Interviewer: The starting design is a nanobody against protein acetyllysine N-acetyltransferase, with residues numbered sequentially along each chain rather than by an antibody scheme.

The target sequence is: MQEWEKALAEAVRLLHNARYVVALVGAGLSQESGIPTFRGPGGLWTRYGEPPMDGYQRFLRDPRAYWEEQLRQETAGPRAELMQAIAQARPNPGHLALVDLERRGVLKCTITQNVDNLHREAGSQRLIEIHGNRTLLRCISCGLRLPRKEFVVREIPPHCPECGGIIKGDGVMFGEPIPKEWLEACYAETARCDCMLLIGTSGTVYPAAGFPQIVKMRGGSLIEFNPLETHLTPLCDVVVRASAAVALPRLVQMLSAEG

The starting nanobody is: QVQLQESGGGLVQAGGSLRLSCAASGSIENINNRGWYRQAPGKEREFVATINKGGRINYADSVKGRFTISRDNAKNTVYLQMNSLKPEDTAVYYCAVRERLDIYSPEYKRYWGQGTQVTVSS

This is the structural model for those sequences.
């Protein structure tokens, strides 16, 4: 009876005909696990102010100041709030449904804009975190990524144990280019993709917002999972107006019933 | 599995030169970073020089201008040319590689050679 359940029947038909399905995931999925958004009503940047647009350049000029501030904010402020939310959050049924689709061979790759580690906690294997992972650190010289919780800060700024380079949080900052290998992998997955699931994403943050257009230009299909209309909605072949934590498990059930 | 074969160490007078070589074999298609590290008696192992797959090179400050890292991709070999050697350069030199970062996983694996002694007499 519900309209979004009728849309899922069309999604099932598209998925049966698809050869290479990729998911593009945004903040909408993480919000259902209790992760605050950055922008919008109640968002971290709305409440605390946005980071500067040249934040990465400021970091490069003074990595000591960056680290002193990061360490000072471990217990209070926007960084502490986000990291506490990440520590307390658990994968929701939407995350688990994506893992199930991957296990079945239906879903070939997940590209997530989220930085909360929840896809990895859920068990996703072929996952590209295009904006990095806030539970990790990254060396800007050699690209080494390592868990923050396993890294002891013995000097400020800390240095990469492998190459002596400067370490920062893994998350991509304003003004920071996305690591070349991550972006190339995203374009490679997009080029193979003939059906893209758009999950909890508004279509406003580039370059990720451009991936659905590439799929469409190559003759592929787009399936949107979002309770609200987005900039991507006019491009979509199927639109599921429900939360991903509800609709994705239902999609998995419908795929199983047809087998 | 990656195997590393080091060569080129030895005894040399201060001001002299040595060239170290490190040939990699085995499952080498995922090797991203290749580098040289050294450990003097009673000290921690320290970074000397690295070269990544894209050709980016980094040197420790203590060797910059005197040491040159290079590679021969056809032979899967990395070299360390050490010029203007000082007694402070005396150490066991280790070749190491890092398995190329899998963009789907943040985990990595590092492989070490057995080390070659470099001794610089005054």
């Amino acid at each position: 009876m519900q309209e979004w359940e009728k849309a899922l029947a069309e999604a099932v038909r598209l998925l049966h005909n698809a050869r290479y399905v990729v998911a593009l995931v945004g903040a909408g999925l993480s919000q259902e696990s209790g992760i605050p958004t950055f922008r919008g009503p109640g968002g971290l940047w709305t409440r605390y102010g946005e980071p500067p647009m040249d934040g990465y350049q400021r970091f490069l000029r003074d990595p000591r100041a960056y680290w002193e501030e990061q360490l000072r904010q471990e217990t209070a402020g926007p960084r502490a709030e986000l990291m506490q939310a990440i520590a307390q959050a658990r994968p929701n049924p939407g995350h688990l449904a994506l893992v199930d689709l991957e296990r079945r061979g239906v879903l070939k790759c997940t590209i997530t804009q989220n930085v909360d580690n929840l896809h990895r906690e859920a068990g996703s294997q072929r996952l590209i975190e295009i904006h990095g992972n806030r539970t990790l650190l990254r060396c800007i010289s050699c690209g080494l990524r390592l868990p923050r919780k396993e890294f002891v800060v013995r000097e400020i700024p800390p240095h990469c144990p492998e190459c002596g380079g400067i370490i920062k949080g893994d998350g991509v900052m304003f003004g920071e280019p996305i690591p070349k290998e991550w972006l190339e992998a995203c374009y490679a997955e997009t080029a193979r993709c003939d059906c893209m699931l758009l999950i909890g994403t508004s279509g406003t943050v580039y370059p990720a917002a451009g991936f659905p257009q590439i799929v469409k230009m190559r003759g592929g299909s787009l399936i949107e999972f979002n309770p609200l209309e987005t900039h991507l909605t006019p491009l979509c072949d199927v639109v599921v107006r429900a939360s991903a934590a509800v609709a994705l498990p239902r999609l998995v059930q419908m795929l199983s019933a047809e087998g | 599995q990656v195997q590393l074969q080091e060569s080129g160490g030895g005894l040399v007078q201060a001001g002299g030169s040595l060239r170290l070589s490190c040939a990699a074999s085995g499952s080498i298609e995922n090797i991203n970073n290749r580098g040289w590290y050294r450990q003097a008696p009673g000290k921690e192992r320290e970074f000397v020089a690295t070269i990544n797959k894209g050709g980016r090179i980094n040197y420790a400050d203590s060797v910059k201008g005197r040491f040159t890292i290079s590679r021969d991709n056809a032979k899967n070999t990395v070299y360390l040319q050490m010029n203007s050697l000082k007694p402070e350069d005396t150490a066991v030199y280790y070749c190491a590689v890092r398995e190329r970062l899998d963009i789907y996983s943040p985990e990595y694996k590092r492989y070490w050679g057995q080390g070659t002694q470099v001794t610089v007499s005054s």

How does it sit?

Designer: All structures and binding effects here are computed, not measured. CDR3 makes most of the contact. Its I103 lies against target I128 and the helix carrying E181, W182 and A185. Binder Y104 rests along target R126, L127 and I128, hydrogen-bonding to R126, E189 and, through its own backbone, R120. Binder P106 meets target R120, L136 and R145, while binder Y108 covers target L144. The binder's R98 and R110 form salt bridges with target E162, and its framework residues Y37 and F47 touch target E162 and C163, respectively.

Interviewer: Does Y108R, in CDR3, make a better binder?

Designer: No, a poorer one is predicted. The tyrosine lies against target L144, but with arginine the model finds no dependable placement, so there are no new contacts to interpret. We keep the starting design.

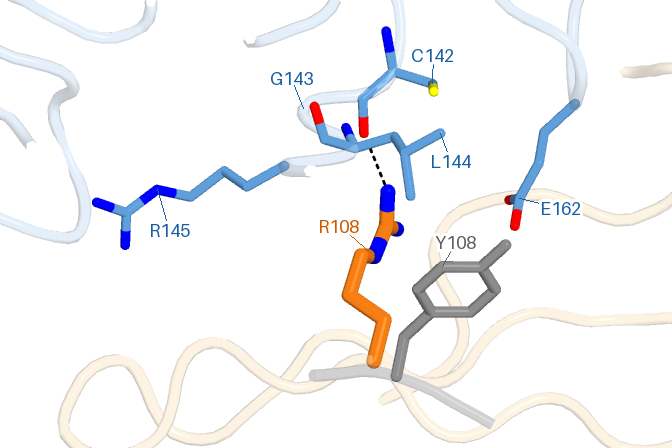
Y108R near target L144 and E162, with the old side chain gray, the new one orange and target residues blue. Here and below, any dashes link polar atoms that lie close in one sampled model; the discussion ignores those that don't recur across predictions.

Interviewer: Would it bind better or worse after P106Y, also in CDR3?

Designer: Better, by prediction. Tyrosine keeps proline's contacts with target R120, L136 and R145 and extends to P147. The larger ring plausibly covers more of the leucine and the arginines' hydrocarbon stems. Binder R56 also comes against target S141. This becomes the best design so far.

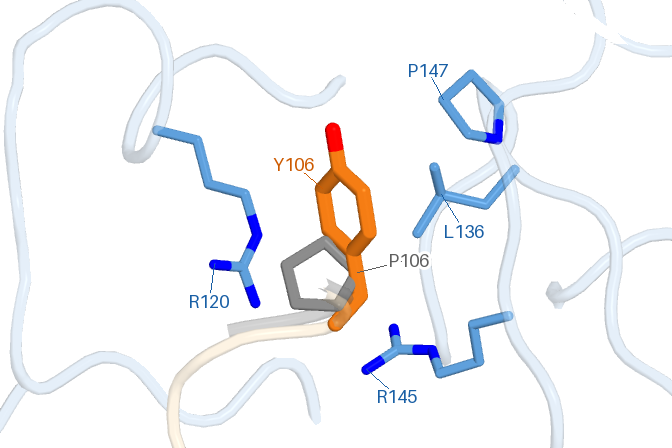
P106Y with target R120, L136, R145 and P147.

Interviewer: True or false: adding R98W and Y104K in CDR3 would cost binding.

Designer: True, with a large predicted loss. The replacements remove the arginine that pairs with target E162 and the ring that lies along target R126 to I128. The modelled pose becomes unreliable, and either could be responsible. Both are dropped.

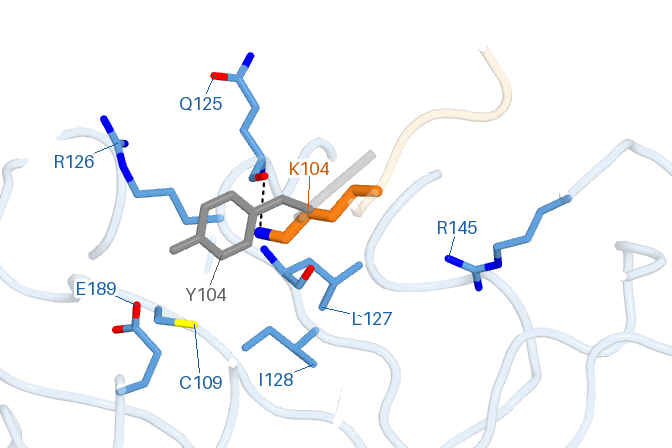
Y104K with target R126, L127, I128 and E189.

Interviewer: Do R56I and I57T in CDR2, with Y108K, improve on the best design so far?

Designer: No, that variant is predicted to be far poorer. Beforehand, binder R56 touches target S141, binder I57 has no consistent partner, and binder Y108 contacts target L144 and hydrogen-bonds to E162. Afterwards there is no trustworthy pose to show which change matters.

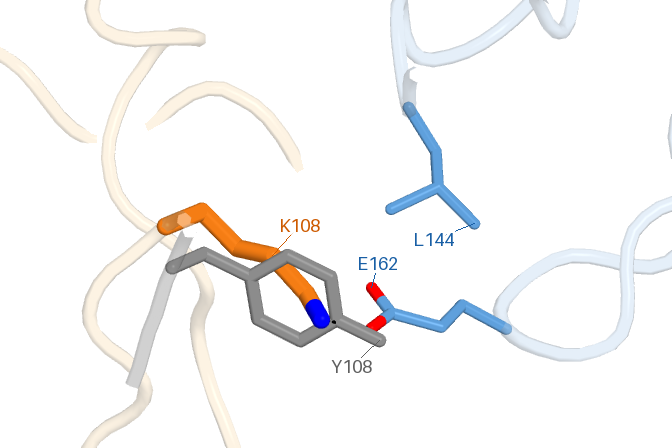
Y108K beside target L144 and E162.

Interviewer: Better or worse with I103V, S105Q and Y108R, all in CDR3?

Designer: Worse, the prediction says. Valine keeps target E181 and A185 and adds W182. Glutamine bonds to the backbone of target Q125, where serine only grazes R120. Arginine trades target L144 and E162 for backbone hydrogen bonds to C142 and G143, and binder R56 leaves target S141. The new bonds may not repay the lost contacts, and we discard the set.

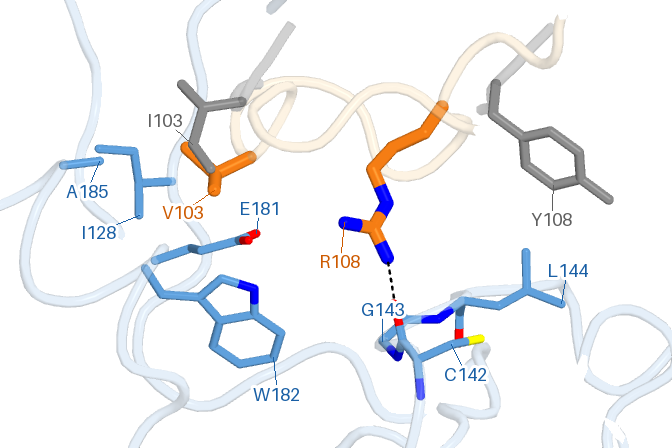
I103V and Y108R with target C142, G143, L144, E181, W182 and A185.

Interviewer: True or false: Y104R alone would weaken binding.

Designer: True, the predicted loss is large, and no convincing pose remains. This isolates binder Y104. Arginine could in principle pair with target E189, but it would bring positive charge near target R126 and give up the aromatic ring. I infer that tyrosine's combination of flat surface and hydroxyl suits this site.

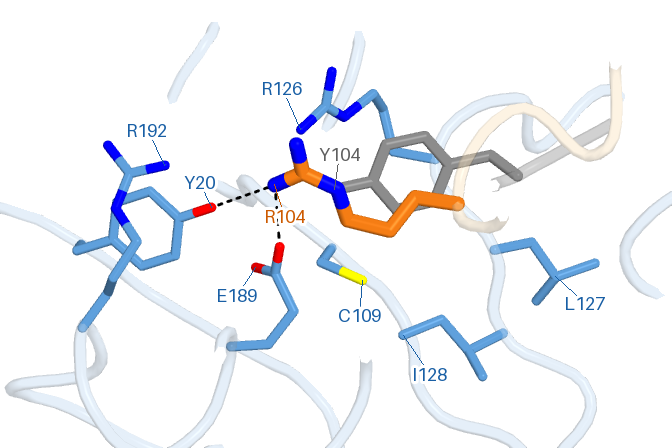
Y104R with target R126, L127, I128 and E189.

Interviewer: Is the variant with R56F in CDR2 and R110K in CDR3 a better binder?

Designer: No, they're predicted to be on par. Phenylalanine touches target S141 as arginine does, and lysine preserves the salt bridge to target E162, suggesting that either positive side chain can serve at 110. Binder N58 gains a bond to the backbone of target C163, but with no overall gain, neither replacement is kept.

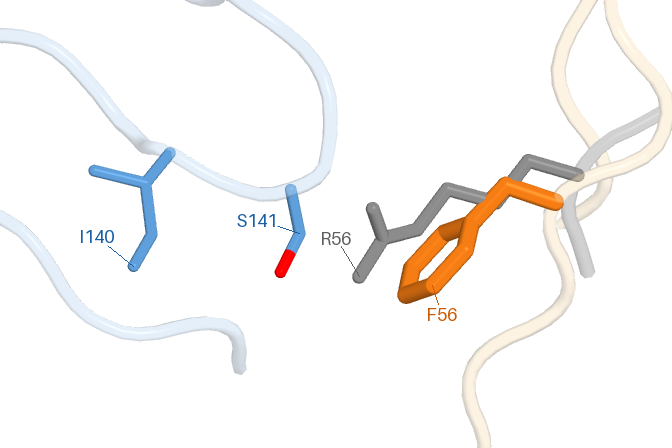
R56F beside target I140 and S141.

Interviewer: Would R56Y, Y104Q and S105P together bind better or worse?

Designer: Far worse, as modelled. Tyrosine at 56 adds a hydrogen bond to target S141, and proline at 105 merely brushes target R145. Glutamine at 104 loses target R126, L127 and E189, turning toward E129, R145 and W182. Binder I103 shifts too, and binder Y108 loses its bond to target E162. Given Y104R, I suspect the missing tyrosine, though this variant doesn't isolate it.

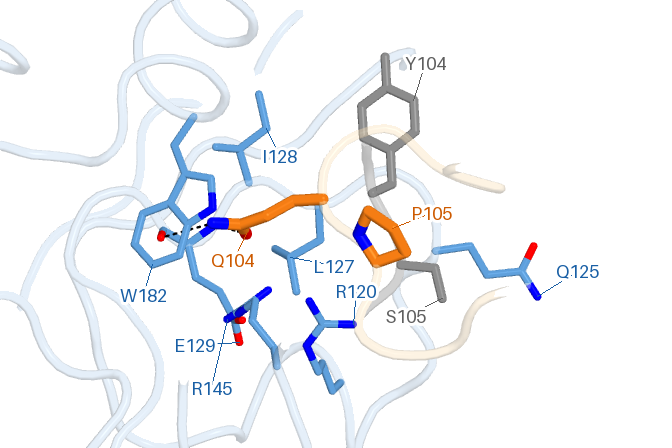
Y104Q and S105P with target R120, I128, E129, R145 and W182.

Interviewer: True or false: N33L in CDR1 with K53D in CDR2 would cost binding.

Designer: False; it makes a large predicted gain. Asparagine hardly reaches target C142, whereas leucine settles against both C142 and C163, whose sulfur-containing side chains can suit a nonpolar neighbour. Position 53 has no lasting contact before or after. Binder R56 now hydrogen-bonds to target S141, binder I103 meets target W182, and binder Y108 switches its bond from target E162 to the G143 backbone. Leucine is the more visible explanation, but the charge reversal could contribute. Both enter the best design so far.

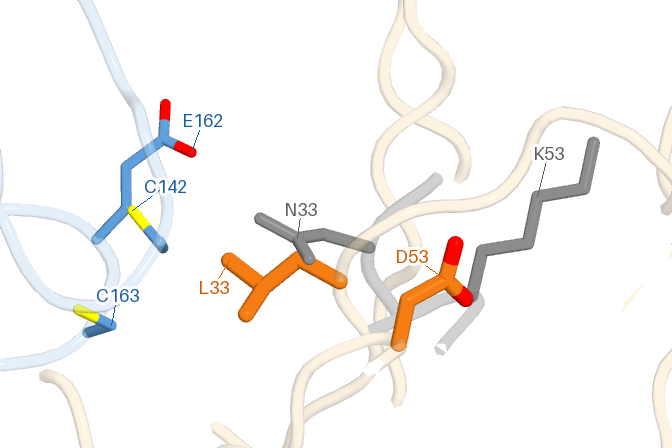
N33L and K53D, with target C142, E162 and C163.

Interviewer: Do Y106Q and Y108Q make that a better binder?

Designer: No, it's expected to be poorer. At 106, glutamine keeps target R120 and bonds to E129 but loses L136, R145 and P147. At 108, it keeps target L144 and moves its backbone bond from G143 to R145. Binder Y104 also loses some of its hold on target R126 and L127. Despite new contacts elsewhere, the polar amides seem a poor exchange for the rings, so the tyrosines stay.

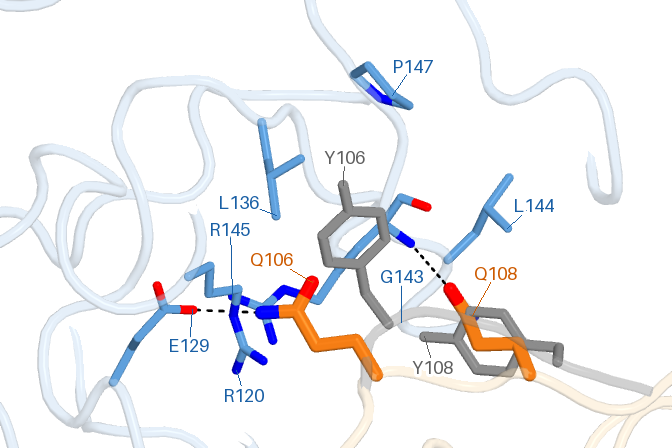
Y106Q and Y108Q with target R120, E129, L136, L144 and R145.

Interviewer: Better or worse after N52T in CDR2, with Y106F and Y108R?

Designer: Better, in the prediction. Threonine gives up a bond to the backbone of target S141. Phenylalanine retains target R120, L136 and R145, though not P147. Arginine now lies along target L144 and forms a salt bridge with E162. Binder T50, N58 and L101 gain contacts with target C163, G164 and G143, respectively, while some others lapse, including binder R100's salt bridge to target E181. Since earlier variants containing Y108R fare worse, its value may depend on its surroundings, and no single replacement earns the credit. All three carry forward.

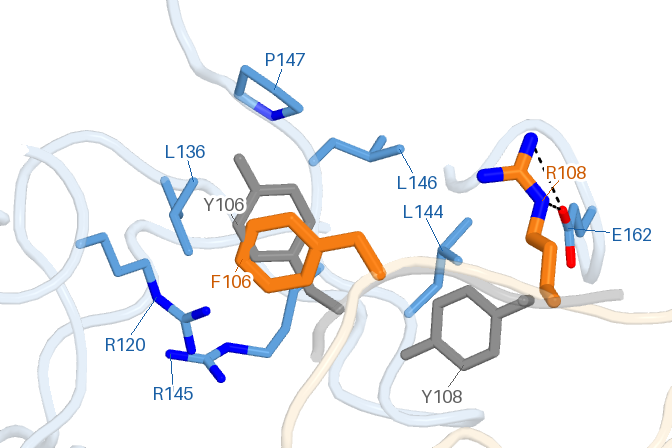
Y106F and Y108R with target R120, L136, L144, R145 and E162.

Interviewer: True or false: R56I by itself would cost binding.

Designer: False; predicted binding is retained at about the same level. Isoleucine leans on target S141 just as arginine does, so this contact apparently needs no charge. The best design so far is unchanged.

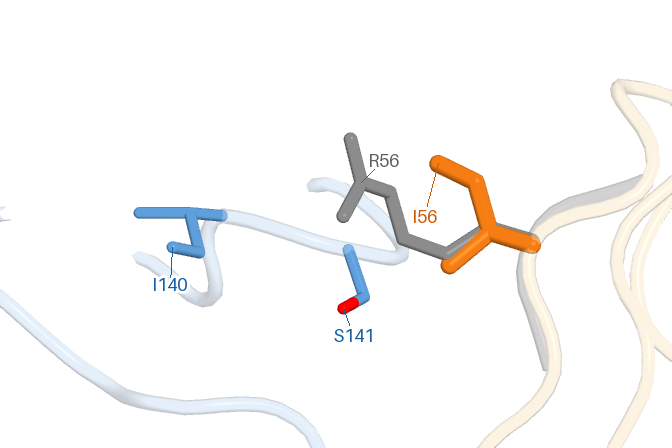
R56I beside target I140 and S141.

Interviewer: Is a version with R98K, Y104D and R108Y a better binder?

Designer: No, it's predicted to be far poorer, with no reliable pose. Both original arginines pair with target E162, and binder R98 also bonds to the backbone of target C142. Aspartate at 104 removes the ring and might repel target E189. That fits the other replacements of Y104, but the causes can't be separated, and none of these is kept.

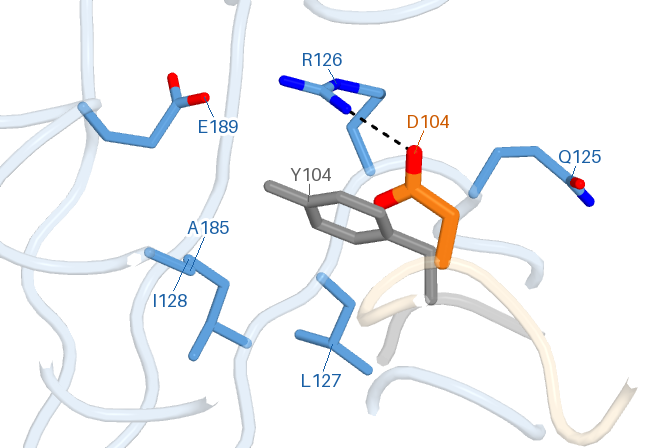
Y104D with target R126, L127, I128 and E189.

Interviewer: Would N58S in CDR2, with F106V, bind better or worse?

Designer: Worse, going by the model. Asparagine bonds to target S141 and touches G164, while serine only skims C163. Valine keeps target R120 and L136 but loses R145. Binder T50 and R56 also lose contacts, though binder E44 gains a salt bridge to target R154. The shorter side chains probably leave the interface less well filled, so we drop them.

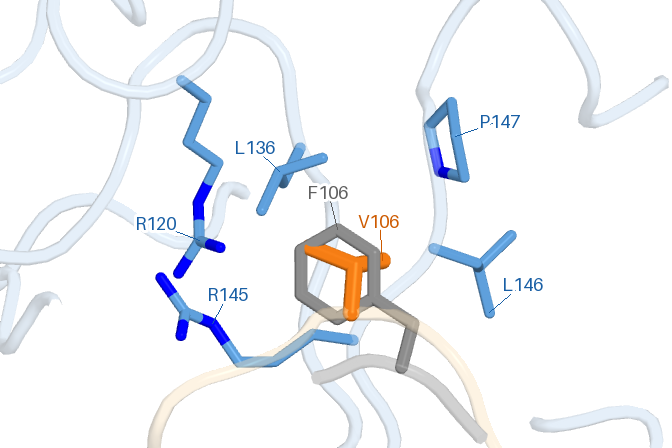
F106V with target R120, L136 and R145.

Interviewer: True or false: E29S in CDR1 would cost binding.

Designer: False; binding is expected to stay about the same. Neither side chain has a stable contact with the target, which probably explains the indifference. The glutamate stays.

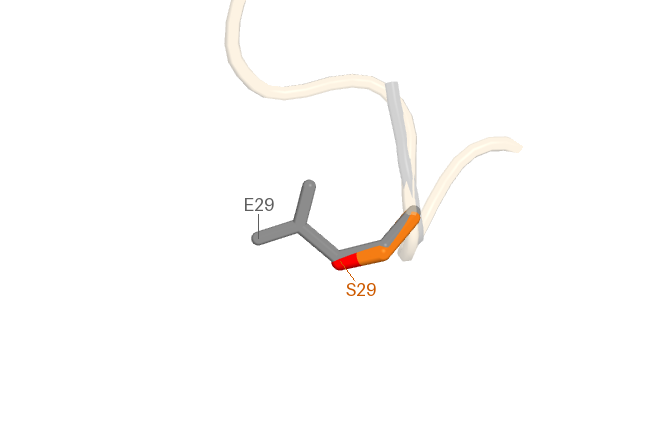
E29S, with no target residue near enough to be drawn.

Interviewer: Do T50R and R56G in CDR2 give a better binder?

Designer: No, a far poorer one by prediction. Arginine at 50 still touches target C163 but lacks threonine's hydrogen bond to its backbone, and binder L33 loses that cysteine as well. Glycine at 56 loses target S141. Crowding by the arginine and extra flexibility from the glycine are both plausible causes. Neither replacement carries forward.

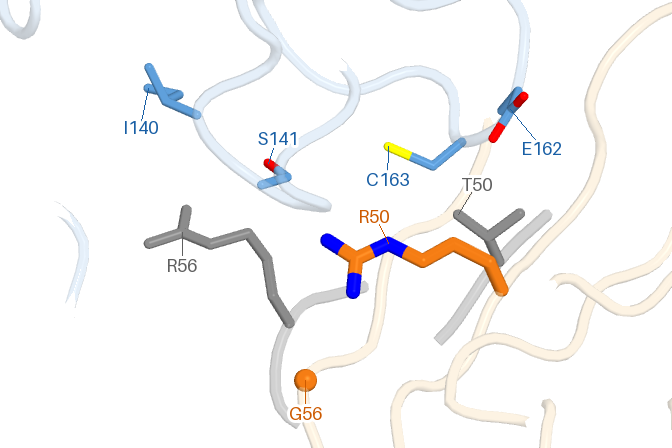
T50R and R56G with target S141, E162 and C163.

Interviewer: Better or worse with R56I and S105R together?

Designer: Neither; the predictions are similar. Isoleucine again rests on target S141. Serine at 105 has no regular partner, and arginine only brushes target R120 and Q125, apparently adding little. The best design so far stands.

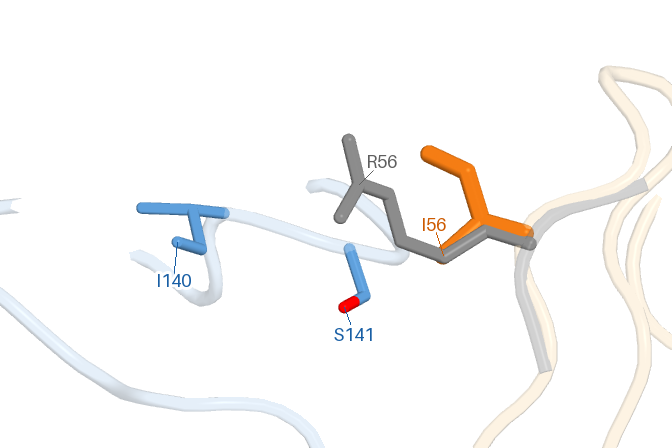
R56I near target I140 and S141.

Interviewer: Which design comes out best overall?

Designer: The one carrying N33L, N52T, K53D, P106F and Y108R relative to the start. It is predicted to bind far better than the starting nanobody, with a confidently modelled interface.

Its sequence is: QVQLQESGGGLVQAGGSLRLSCAASGSIENINLRGWYRQAPGKEREFVATITDGGRINYADSVKGRFTISRDNAKNTVYLQMNSLKPEDTAVYYCAVRERLDIYSFERKRYWGQGTQVTVSS

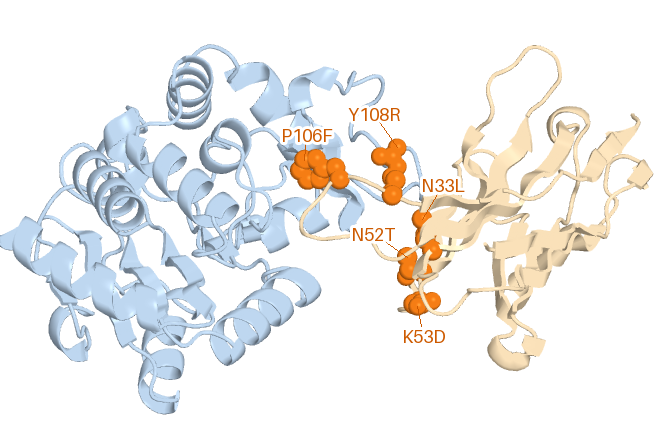
The whole final complex, with the target pale blue, the binder pale orange and side chains that differ from the start as orange spheres.

Interviewer: So what does this target want from a binder?

Designer: The predictions favor tyrosine at binder 104, lying along target R126 to I128 and bonding to R126 and E189. They favor an aromatic ring at binder 106, against target R120, L136 and R145, with nonpolar I103 nearby on target W182.

Around target E162, they favor positive side chains: binder R98, arginine or lysine at 110, and R108, which appears to suit only some backgrounds. Around target S141, C142, C163 and G164, the favored arrangement is nonpolar L33 alongside hydrogen-bonding T50 and N58, supported by framework F47. Binder 56 tolerates arginine, isoleucine or phenylalanine, while 29 and 105 show little to gain.

Above all, the predictions argue against replacing Y104, since every variant that does so fares far worse. They also discourage glutamine or valine at 106 and the pairing of arginine at 50 with glycine at 56, although that evidence comes only from combined replacements.